# Reading an antibody interface with an S1 motif domain, edit by edit

The target is an S1 motif domain-containing protein: MRQGVLMLTDHQECRVTVTAVAPVGVLVDADGDEGFIDQAKLPSWWSDVPHVSVGDRLRAVVLDASRTPPRLSALPGDMRRAETLRRTGQ

The starting binder is an antibody Fv: VH: EVKLVESGGGLVKPGGSLKLSCAASGFTDVYSIDSWVRQTPEKRLEWVATISYDSEYKYSLDSVKGRFTFFRDNARNTLYLQMSSLRSEDTAMYFCSRMPDDDQWEYWGQGTLVTVSS VL: DVLMTQTPLSLPVGLGDQASISCRSSQSLLYNNGLSSVEWYLQKPGQSPKLLIYKNSNRASGVPDRFSGSGSGTDFTLKISRVEAEDLGVYYCFQNLQRPLTFGGGTKLEIK

Here is the predicted structure of the unmutated complex.
């Protein structure tokens, strides 16, 4: 039972597990913290790649840790952008 | 005081070309997704093109593929729509719209008019 | 392509009246868990579209609580509980689940 031990931070890259799938996006578990990935922040919205399923493991990046739940992205371009922002002290 | 401002519209003949710009100012988002939406003279709205922040992902209508190229210059915070082989059915008011980071399509420009007529 | 059909095309109302606008999709907009992805926009005369409702029922920032969205599957409704003069214009529904992304044909809300 984990509670408040780890806190996600903006631009952090992490691995997540999909816990629920909806048309509007997916809920994920990031090492015990809940997160949400909007449909436009999944590759499947943009192209014919398969939609994710409950239980899938994804690479993701934190876009906004202040939201409830925190907002993440699974777009590789957002992960590259976040790496740049981490280096410049965002 | 965030703002999107389209420009570059005008009157062109069929087969002609135009380049539209959408200048964004006042935004603090760093993962924005941007789109072009057009409104025909009949007031129908069409979602024409969408581009991810790093341009890795792009979506466009089949009817404009091969004729429209869209891209963004993040250093200038500007979205572009390069239109070629224009047809009369491309006549519309062209809006840009932004989803800042993972939010919603809450920001729209005022539009720029494209008229394709002989 | 998903066709979004709005009714009525024109809706004359008195100020203070309730208004109800319907949008029907040609295919179910449900995904495996019953949630929908329908948005509503208002375009006032001479202006660009403005987002009112996203993800079926969530009000966008600054949108008054007299606007509400509901529905699922193929049937969606926008309600306005006390129409004010600033509410007049053309309302569009929009689906962003399936490419191409499509708008309804619009419903003009006007004073009778």
């Amino acid at each position: 039972m984990r509670q408040g031990v780890l806190m996600l931070t903006d631009h952090q890259e992490c691995r997540v597990t999909v816990t629920a799938v909806a048309p509007v996006g997916v809920l994920v578990d990031a090492d015990g913290d809940e997160g949400f990935i909007d449909q436009a922040k999944l590759p499947s919205w943009w192209s014919d790649v398969p939609h994710v399923s409950v239980g899938d493991r994804l690479r993701a990046v934190v876009l906004d840790a202040s939201r409830t739940p925190p907002r993440l992205s699974a777009l590789p371009g957002d992960m590259r952008r976040a790496e740049t922002l981490r280096r410049t002290g965002q | 005081e965030v703002k999107l401002v389209e420009s570059g519209g005008g009157l062109v003949k069929p087969g002609g070309s135009l380049k539209l710009s959408c200048a964004a100012s006042g935004f603090t988002d760093v993962y924005s997704i941007d789109s072009w939406v057009r409104q025909t003279p009949e007031k129908r709205l069409e979602w024409v093109a969408t581009i991810s922040y790093d341009s890795e992902y792009k979506y466009s209508l089949d009817s404009v593929k091969g004729r429209f190229t869209f891209f963004r210059d993040n250093a200038r915070n500007t979205l572009y729509l390069q239109m070629s082989s224009l047809r009369s059915e491309d006549t519309a008011m062209y809006f840009c719209s932004r989803m800042p980071d993972d939010d919603q399509w809450e920001y729209w420009g005022q539009g720029t008019l494209v008229t394709v007529s002989s | 392509d998903v066709l979004m059909t709005q009714t009525p095309l024109s809706l004359p109302v008195g100020l203070g009246d309730q208004a109800s606008i319907s949008c029907r999709s040609s295919q179910s907009l449900l995904y495996n868990n019953g949630l929908s992805s329908v948005e509503w926009y208002l375009q006032k005369p001479g202006q660009s579209p403005k987002l009112l409702i996203y993800k079926n029922s969530n009000r966008a920032s600054g949108v008054p609580d007299r606007f509400s969205g509901s529905g699922s599957g193929t049937d969606f409704t926008l309600k306005i509980s006390r129409v004010e003069a600033e509410d007049l214009g053309v309302y569009y529904c929009f689906q962003n689940l399936q490419r191409p992304l499509t708008f309804g044909g619009g419903t003009k809300l006007e004073i009778k």

The site centers on target W45 and W46, two helical tryptophans contacted by the antibody's CDR-H2 and CDR-L3 loops. The heavy chain also meets a target helix carrying D78, R80 and R81, while CDR-H3 reaches target R67 and R71. The light chain covers target P23, V24, D38 and Q39.

All structures and changes in binding described here come from computation, not measurement. Residues are numbered sequentially along each chain, without an antibody numbering scheme. Each mutant is made from, and compared with, the best design so far, called the working design.

## The heavy-chain loops

What happens with heavy-chain S52D+D103S? S52 lies against target W46, while D103 in CDR-H3 has no steady partner.

Prediction: The mutant is a better predicted binder and becomes the working design. D52 still lies against target W46, and S103 makes no steady contact. Light-chain R99 gains packing on target W46, and light-chain N33 leaves target A22. These small shifts do not clearly explain the gain or assign it to either edit.

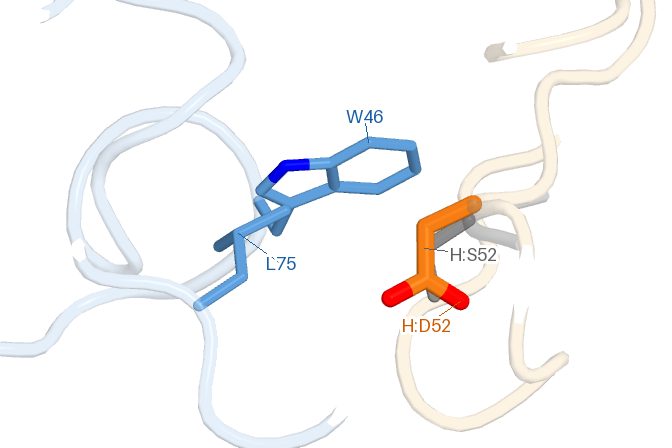
Heavy-chain S52D near target W46 and L75, with the old side chain gray, the new one orange and target residues blue. Only one of the repeated predictions is pictured each time, with dashes for its possible hydrogen bonds; the discussion ignores those that don't recur across predictions.

How does heavy-chain Y53D+Y57W fare? Y53 packs and hydrogen-bonds with target R81, and Y57 rests on target P43, W46 and L75.

Prediction: Computed binding goes down sharply. D53 loses target R81 and sits near target D78, while W57 exchanges target L75 for S47. Repulsion between the aspartates is a plausible cost, though the bulkier tryptophan may contribute.

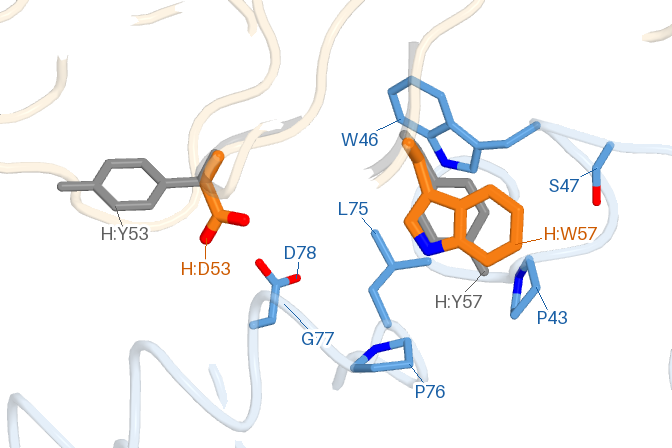
Heavy-chain Y53D+Y57W with target P43, W46, S47, L75 and D78.

What about heavy-chain Y31I+D102Q? Y31 hydrogen-bonds to target H11, packs against H11, L63, D78, R81 and A82, and bonds to target K41 through its backbone. D102 touches target K41 and L63 and forms a salt bridge with R71.

Prediction: This mutant ranks far lower. It cannot be placed reliably on the target, so its contacts are unknown. Losing a broad aromatic surface, a charge pair or both could be responsible.

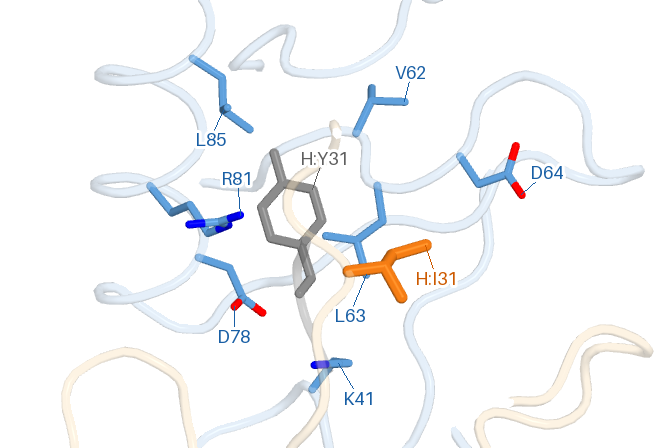
Heavy-chain Y31I with target K41, L63, D78 and R81.

Where does heavy-chain D52V+D102E rank? D52 contacts target W46, and D102 pairs with target R71 while touching K41 and L63.

Prediction: It ranks far below the working design. V52 keeps target W46, but E102 gives up the old contacts and pairs with target R67. Neighboring CDR-H3 residues gain bonds, while heavy-chain T50 loses target W45. The longer acid may shift the loop despite conserving its charge, although valine's share is unknown.

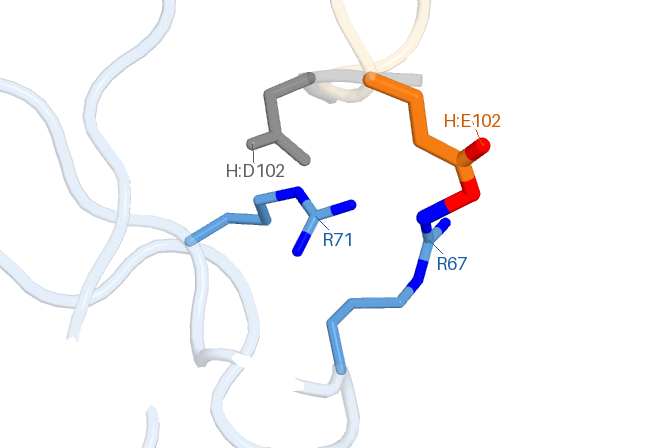
Heavy-chain D102E with target R67 and R71, the old binder laid onto the new pose.

## CDR-H2 and the light-chain flank

What follows from heavy-chain D54Q with light-chain S37N+K55I? D54 touches target G77 and forms a salt bridge with R80. K55 pairs with target D38 and touches V24, while S37 only grazes the target.

Prediction: Computed binding is about unchanged, and the edits are not kept. Q54 lies against target G77 and R81, and both new light-chain residues touch target V24. Either the two lost salt bridges contribute little, as is common for charges exposed to water, or the new packing compensates.

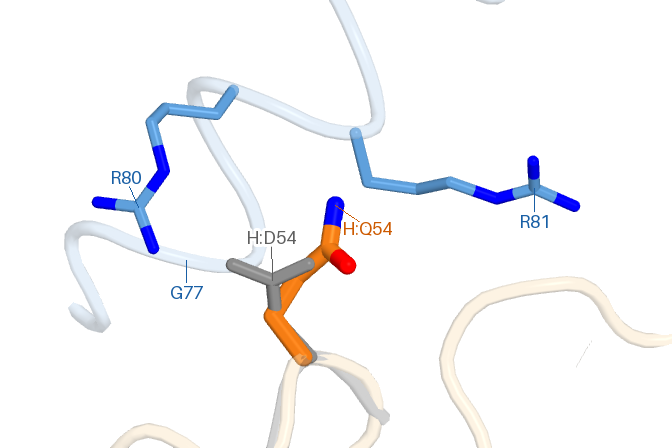
Heavy-chain D54Q with target G77, R80 and R81.

How does heavy-chain Y57L with light-chain S36M compare? Y57 spans target P43, W46 and L75, whereas S36 just brushes target P23 and V24.

Prediction: The mutant ranks about level, so the working design stays. L57 retains target W46 and L75, and M36 finds no steady partner. Leucine seems able to supply much of the ring's nonpolar packing.

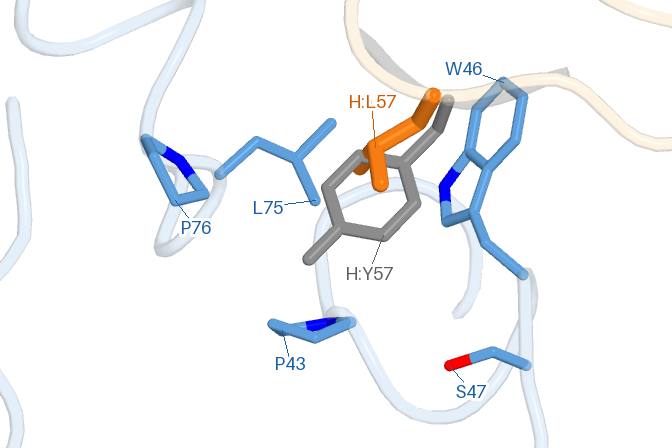
Heavy-chain Y57L with target P43, W46 and L75.

And what if heavy-chain Y57T alone replaces that tyrosine against target P43, W46 and L75?

Prediction: The edit is computed to be unfavorable. Of those partners, T57 reaches only W46. Threonine is shorter and more polar than leucine, so it probably covers too little of this hydrophobic patch.

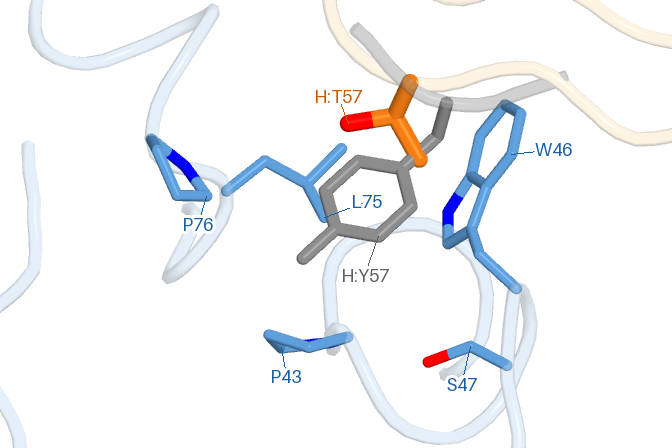
Heavy-chain Y57T with target P43, W46 and L75.

## CDR-L3 and the first loop of each chain

What does light-chain G34L+N96S+R99Q do? G34 has no steady contact, and N96 hydrogen-bonds to target Q39 and W45. R99 bonds to the target backbone at S44, W45 and S47, packs against W46 and S47, and pairs with D48.

Prediction: The combination is computed to be roughly neutral and is set aside. S96 keeps both partners, L34 makes no lasting contact, and Q99 only skims target W45. The arginine's network may be worth less than it looks, perhaps because forming it means shedding bound water.

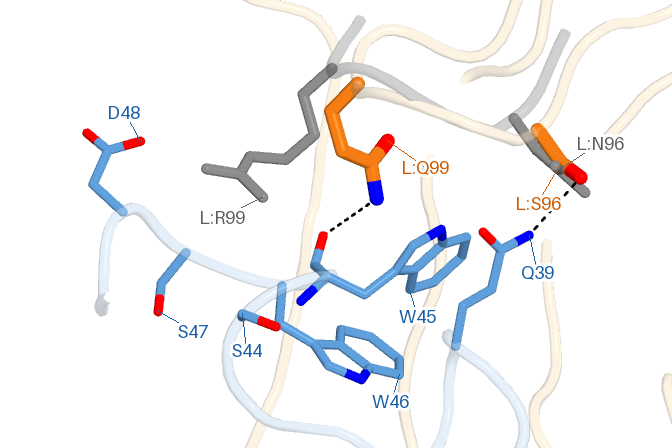
Light-chain N96S+R99Q with target Q39, W45, W46, S47 and D48.

What comes of heavy-chain Y31H+Y57I with light-chain L35F? Y31 links target H11 and L63 to the helix around R81, Y57 covers target P43, W46 and L75, and L35 grazes target A22 and P23.

Prediction: Together they are predicted to destabilize the complex greatly. H31 bonds to target D78 but loses H11 and A82, and heavy-chain V30 loses its bond to target R81. I57 keeps target W46 and L75, and F35 meets target P23. Since leucine at 57 is tolerated with those same partners, suspicion falls on the histidine, though no edit is isolated.

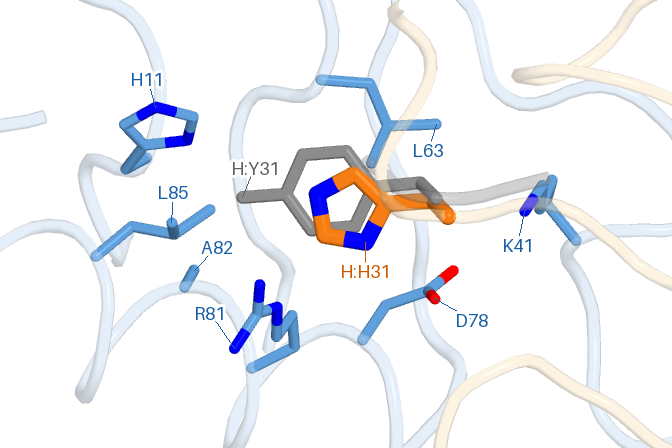
Heavy-chain Y31H with target H11, L63, D78, R81 and A82.

How does light-chain Y31F+N96S+R99M turn out? This Y31 rests on target A22 and P23. N96 bonds to target Q39 and W45, and R99 engages the target from S44 to D48.

Prediction: Computed binding goes up, and all three edits join the working design. F31 only brushes target P23, S96 adds a backbone bond to target Q39, and M99 settles against target W45. N96S also appears in the neutral mutant containing R99Q, so methionine's nonpolar fit against tryptophan is an appealing explanation, but Y31F could contribute too.

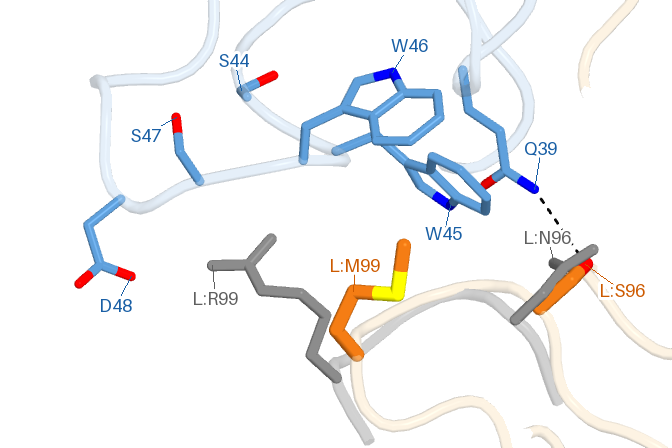
Light-chain N96S+R99M with target Q39, W45, W46, S47 and D48.

## Around the target's tryptophans

What is the effect of light-chain L101I, which swaps a leucine resting on target W45 for its isomer?

Prediction: The mutant is a much poorer predicted binder. I101 still touches target W45, but heavy-chain Y31 loses target H11 and K41, while other heavy-chain contacts appear. Branching closer to the backbone may alter how the whole antibody sits.

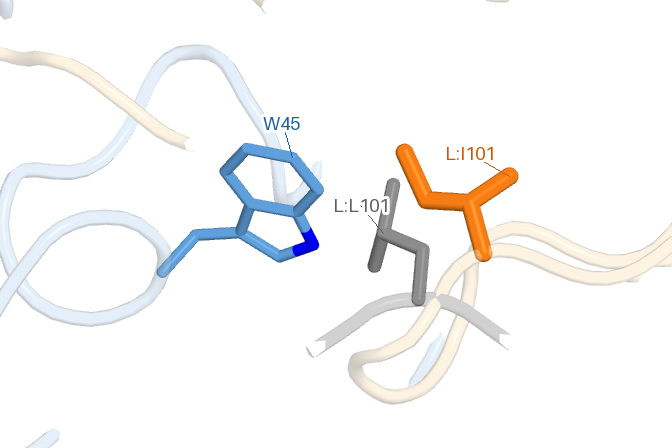
Light-chain L101I with target W45.

How does the complex respond to heavy-chain D52F+Y53W with light-chain S37V? D52 touches target W46, Y53 holds target R81, and S37 now hydrogen-bonds to target Q39.

Prediction: Computed binding falls steeply, and no dependable model of the complex emerges. Two enlarged neighbors might crowd CDR-H2, and valine lacks serine's hydroxyl, but there are no contacts to check either idea against.

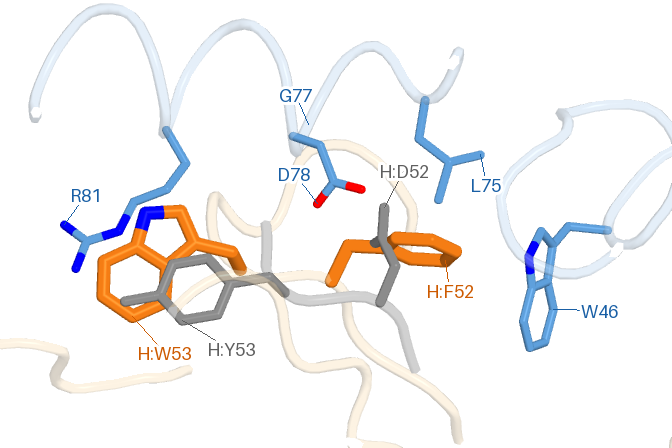
Heavy-chain D52F+Y53W with target W46, L75, D78 and R81.

## CDR-H3 and CDR-H1

What happens with heavy-chain W105L? This CDR-H3 tryptophan has no steady contact with the target.

Prediction: The edit is predicted to stabilize the complex and is carried forward. L105 has no steady partner either, but its loop changes. Heavy-chain D101 pairs with target R67, though it also nears the like-charged D64, and the backbone of heavy-chain S103 bonds to target D38. Heavy-chain D102 loses its packing on target R71. The benefit is probably indirect, with the smaller residue letting the loop settle differently.

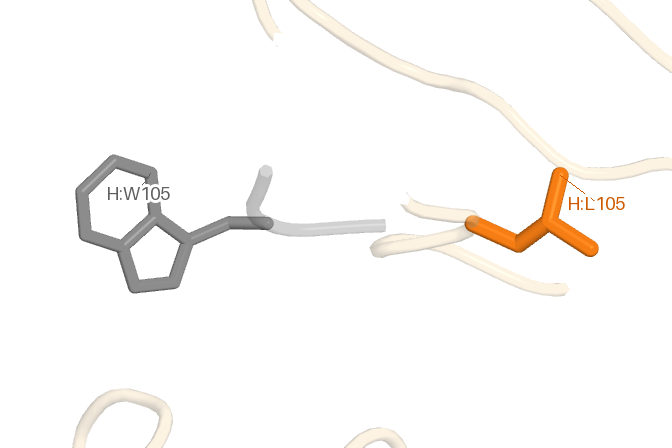
Heavy-chain W105L, the old binder laid onto the new pose, with no target residue close enough to draw.

Where does heavy-chain Y31R land? The tyrosine hydrogen-bonds to target H11 and lies against H11, L63, D78, R81 and A82.

Prediction: It ranks lower. R31 still bonds to target H11 but no longer packs against it or A82. Heavy-chain V30 loses target R81 and L85, although heavy-chain D29 gains a salt bridge to R81. A flexible side chain apparently reproduces tyrosine's hydrogen bond more easily than its shape.

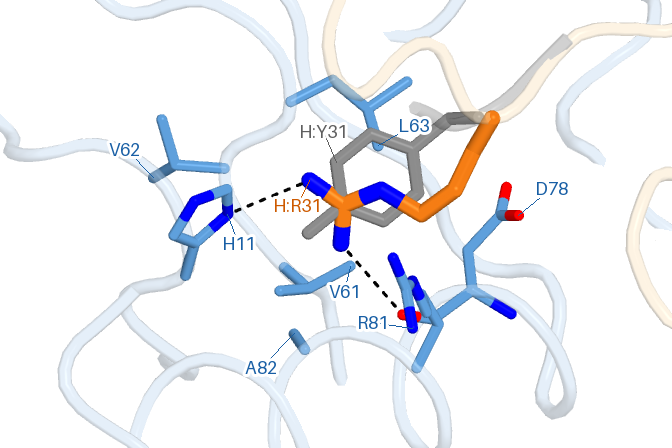
Heavy-chain Y31R with target H11, L63, D78, R81 and A82.

## From the center of the site to its edge

What does heavy-chain I51N with light-chain S96A bring? I51 scarcely reaches target W46. S96 bonds to target Q39 through its hydroxyl, and to Q39 and W45 through its backbone.

Prediction: The pair is computed to be strongly unfavorable. A96 keeps only the backbone bonds, N51 remains marginal to the interface, and CDR-L1 contacts rearrange. The missing hydroxyl may matter, or a polar residue at 51 may weaken the packing that supports CDR-H2.

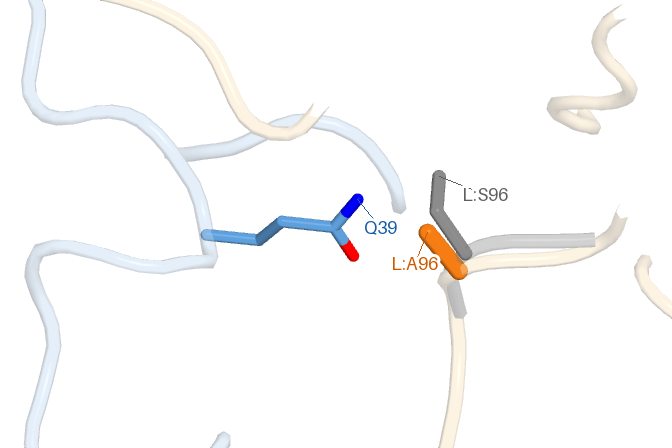
Light-chain S96A with target Q39.

What about heavy-chain D52E, which lengthens the acid lying against target W46?

Prediction: Computed binding holds about steady, and D52 stays. E52 keeps target W46 and reaches L75, but approaches the negative D78, while heavy-chain E56 loses target P76. The gains and costs may cancel.

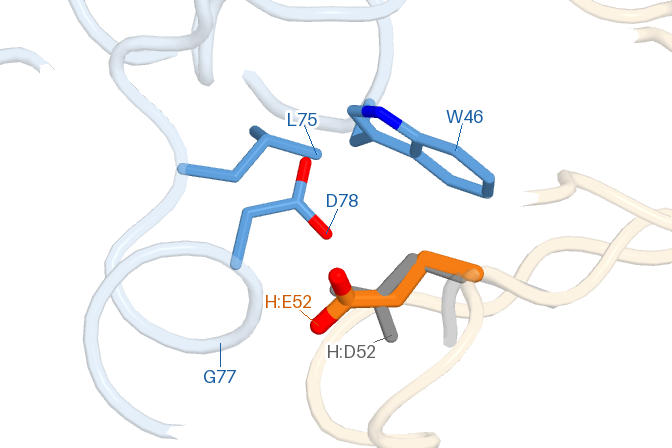
Heavy-chain D52E with target W46, L75, G77 and D78.

How does light-chain L101I fare with heavy-chain W105L in place? L101 still rests on target W45.

Prediction: The mutant is again a poorer predicted binder, by a smaller margin than before. I101 keeps target W45, but light-chain M99 loses target W46 and CDR-L1 contacts shift. Losses in two backgrounds suggest that leucine's shape matters here.

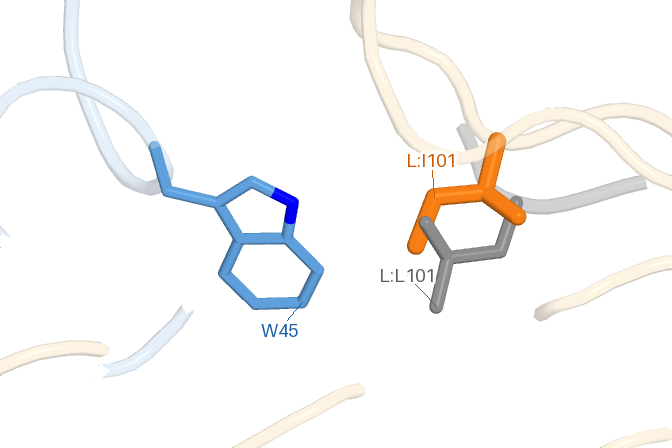
Light-chain L101I beside target W45.

What results from light-chain L30S, where the leucine lies against target P23?

Prediction: The mutant ranks about the same and is not adopted. S30 hardly reaches target P23, but light-chain F31 takes up packing on target A22 and P23, and light-chain N32 trades target A22 for a bond to the backbone of V21. Neighbors in this loop seem able to cover for one another.

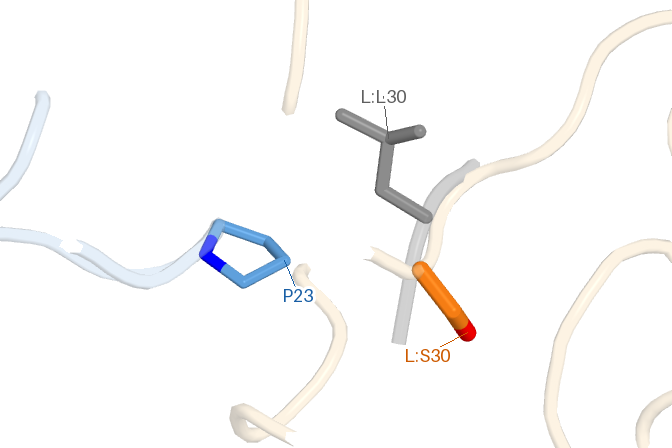
Light-chain L30S with target P23.

## The whole interface

The best design carries heavy-chain S52D+D103S+W105L and light-chain Y31F+N96S+R99M. It is a far better predicted binder than the start, and its interface is modelled with confidence. Heavy-chain S103, at first without a partner, now hydrogen-bonds to target D38 and Q39.

Its sequence is: VH: EVKLVESGGGLVKPGGSLKLSCAASGFTDVYSIDSWVRQTPEKRLEWVATIDYDSEYKYSLDSVKGRFTFFRDNARNTLYLQMSSLRSEDTAMYFCSRMPDDSQLEYWGQGTLVTVSS VL: DVLMTQTPLSLPVGLGDQASISCRSSQSLLFNNGLSSVEWYLQKPGQSPKLLIYKNSNRASGVPDRFSGSGSGTDFTLKISRVEAEDLGVYYCFQSLQMPLTFGGGTKLEIK

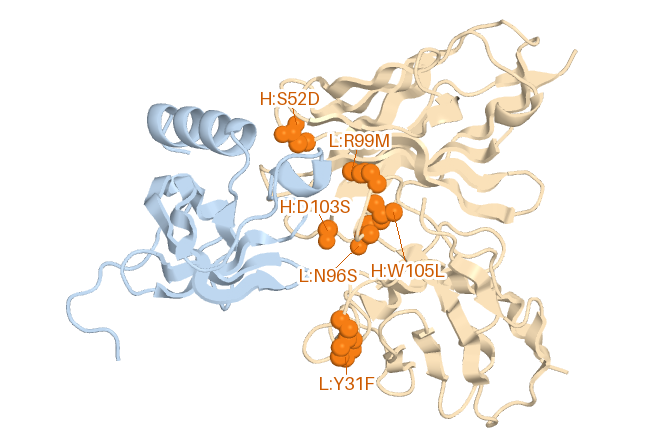
The final complex, with the target pale blue, the binder pale orange and side chains that differ from the start as orange spheres.

The predictions favor well-fitted nonpolar cover for target W45 and W46: leucine at light-chain 101, tyrosine or possibly leucine at heavy-chain 57, and probably methionine at light-chain 99. They also favor tyrosine at heavy-chain 31, where one ring joins target H11 and L63 to the helix around R81, and leucine over tryptophan at heavy-chain 105, behind the contacts.

With less certainty, because the edits come in groups, they favor heavy-chain Y53 against target R81, heavy-chain D102 facing target R67 and R71, an acid at heavy-chain 52, and a small hydrogen-bonding residue at light-chain 96 for target Q39. Light-chain 30 and the salt bridges to target D38, D48 and R80 appear more negotiable.

They argue against isoleucine at light-chain 101, a short polar residue at heavy-chain 57 and replacing heavy-chain Y31. More tentatively, they disfavor an acid at heavy-chain 53 beside target D78, or large rings at both heavy-chain 52 and 53.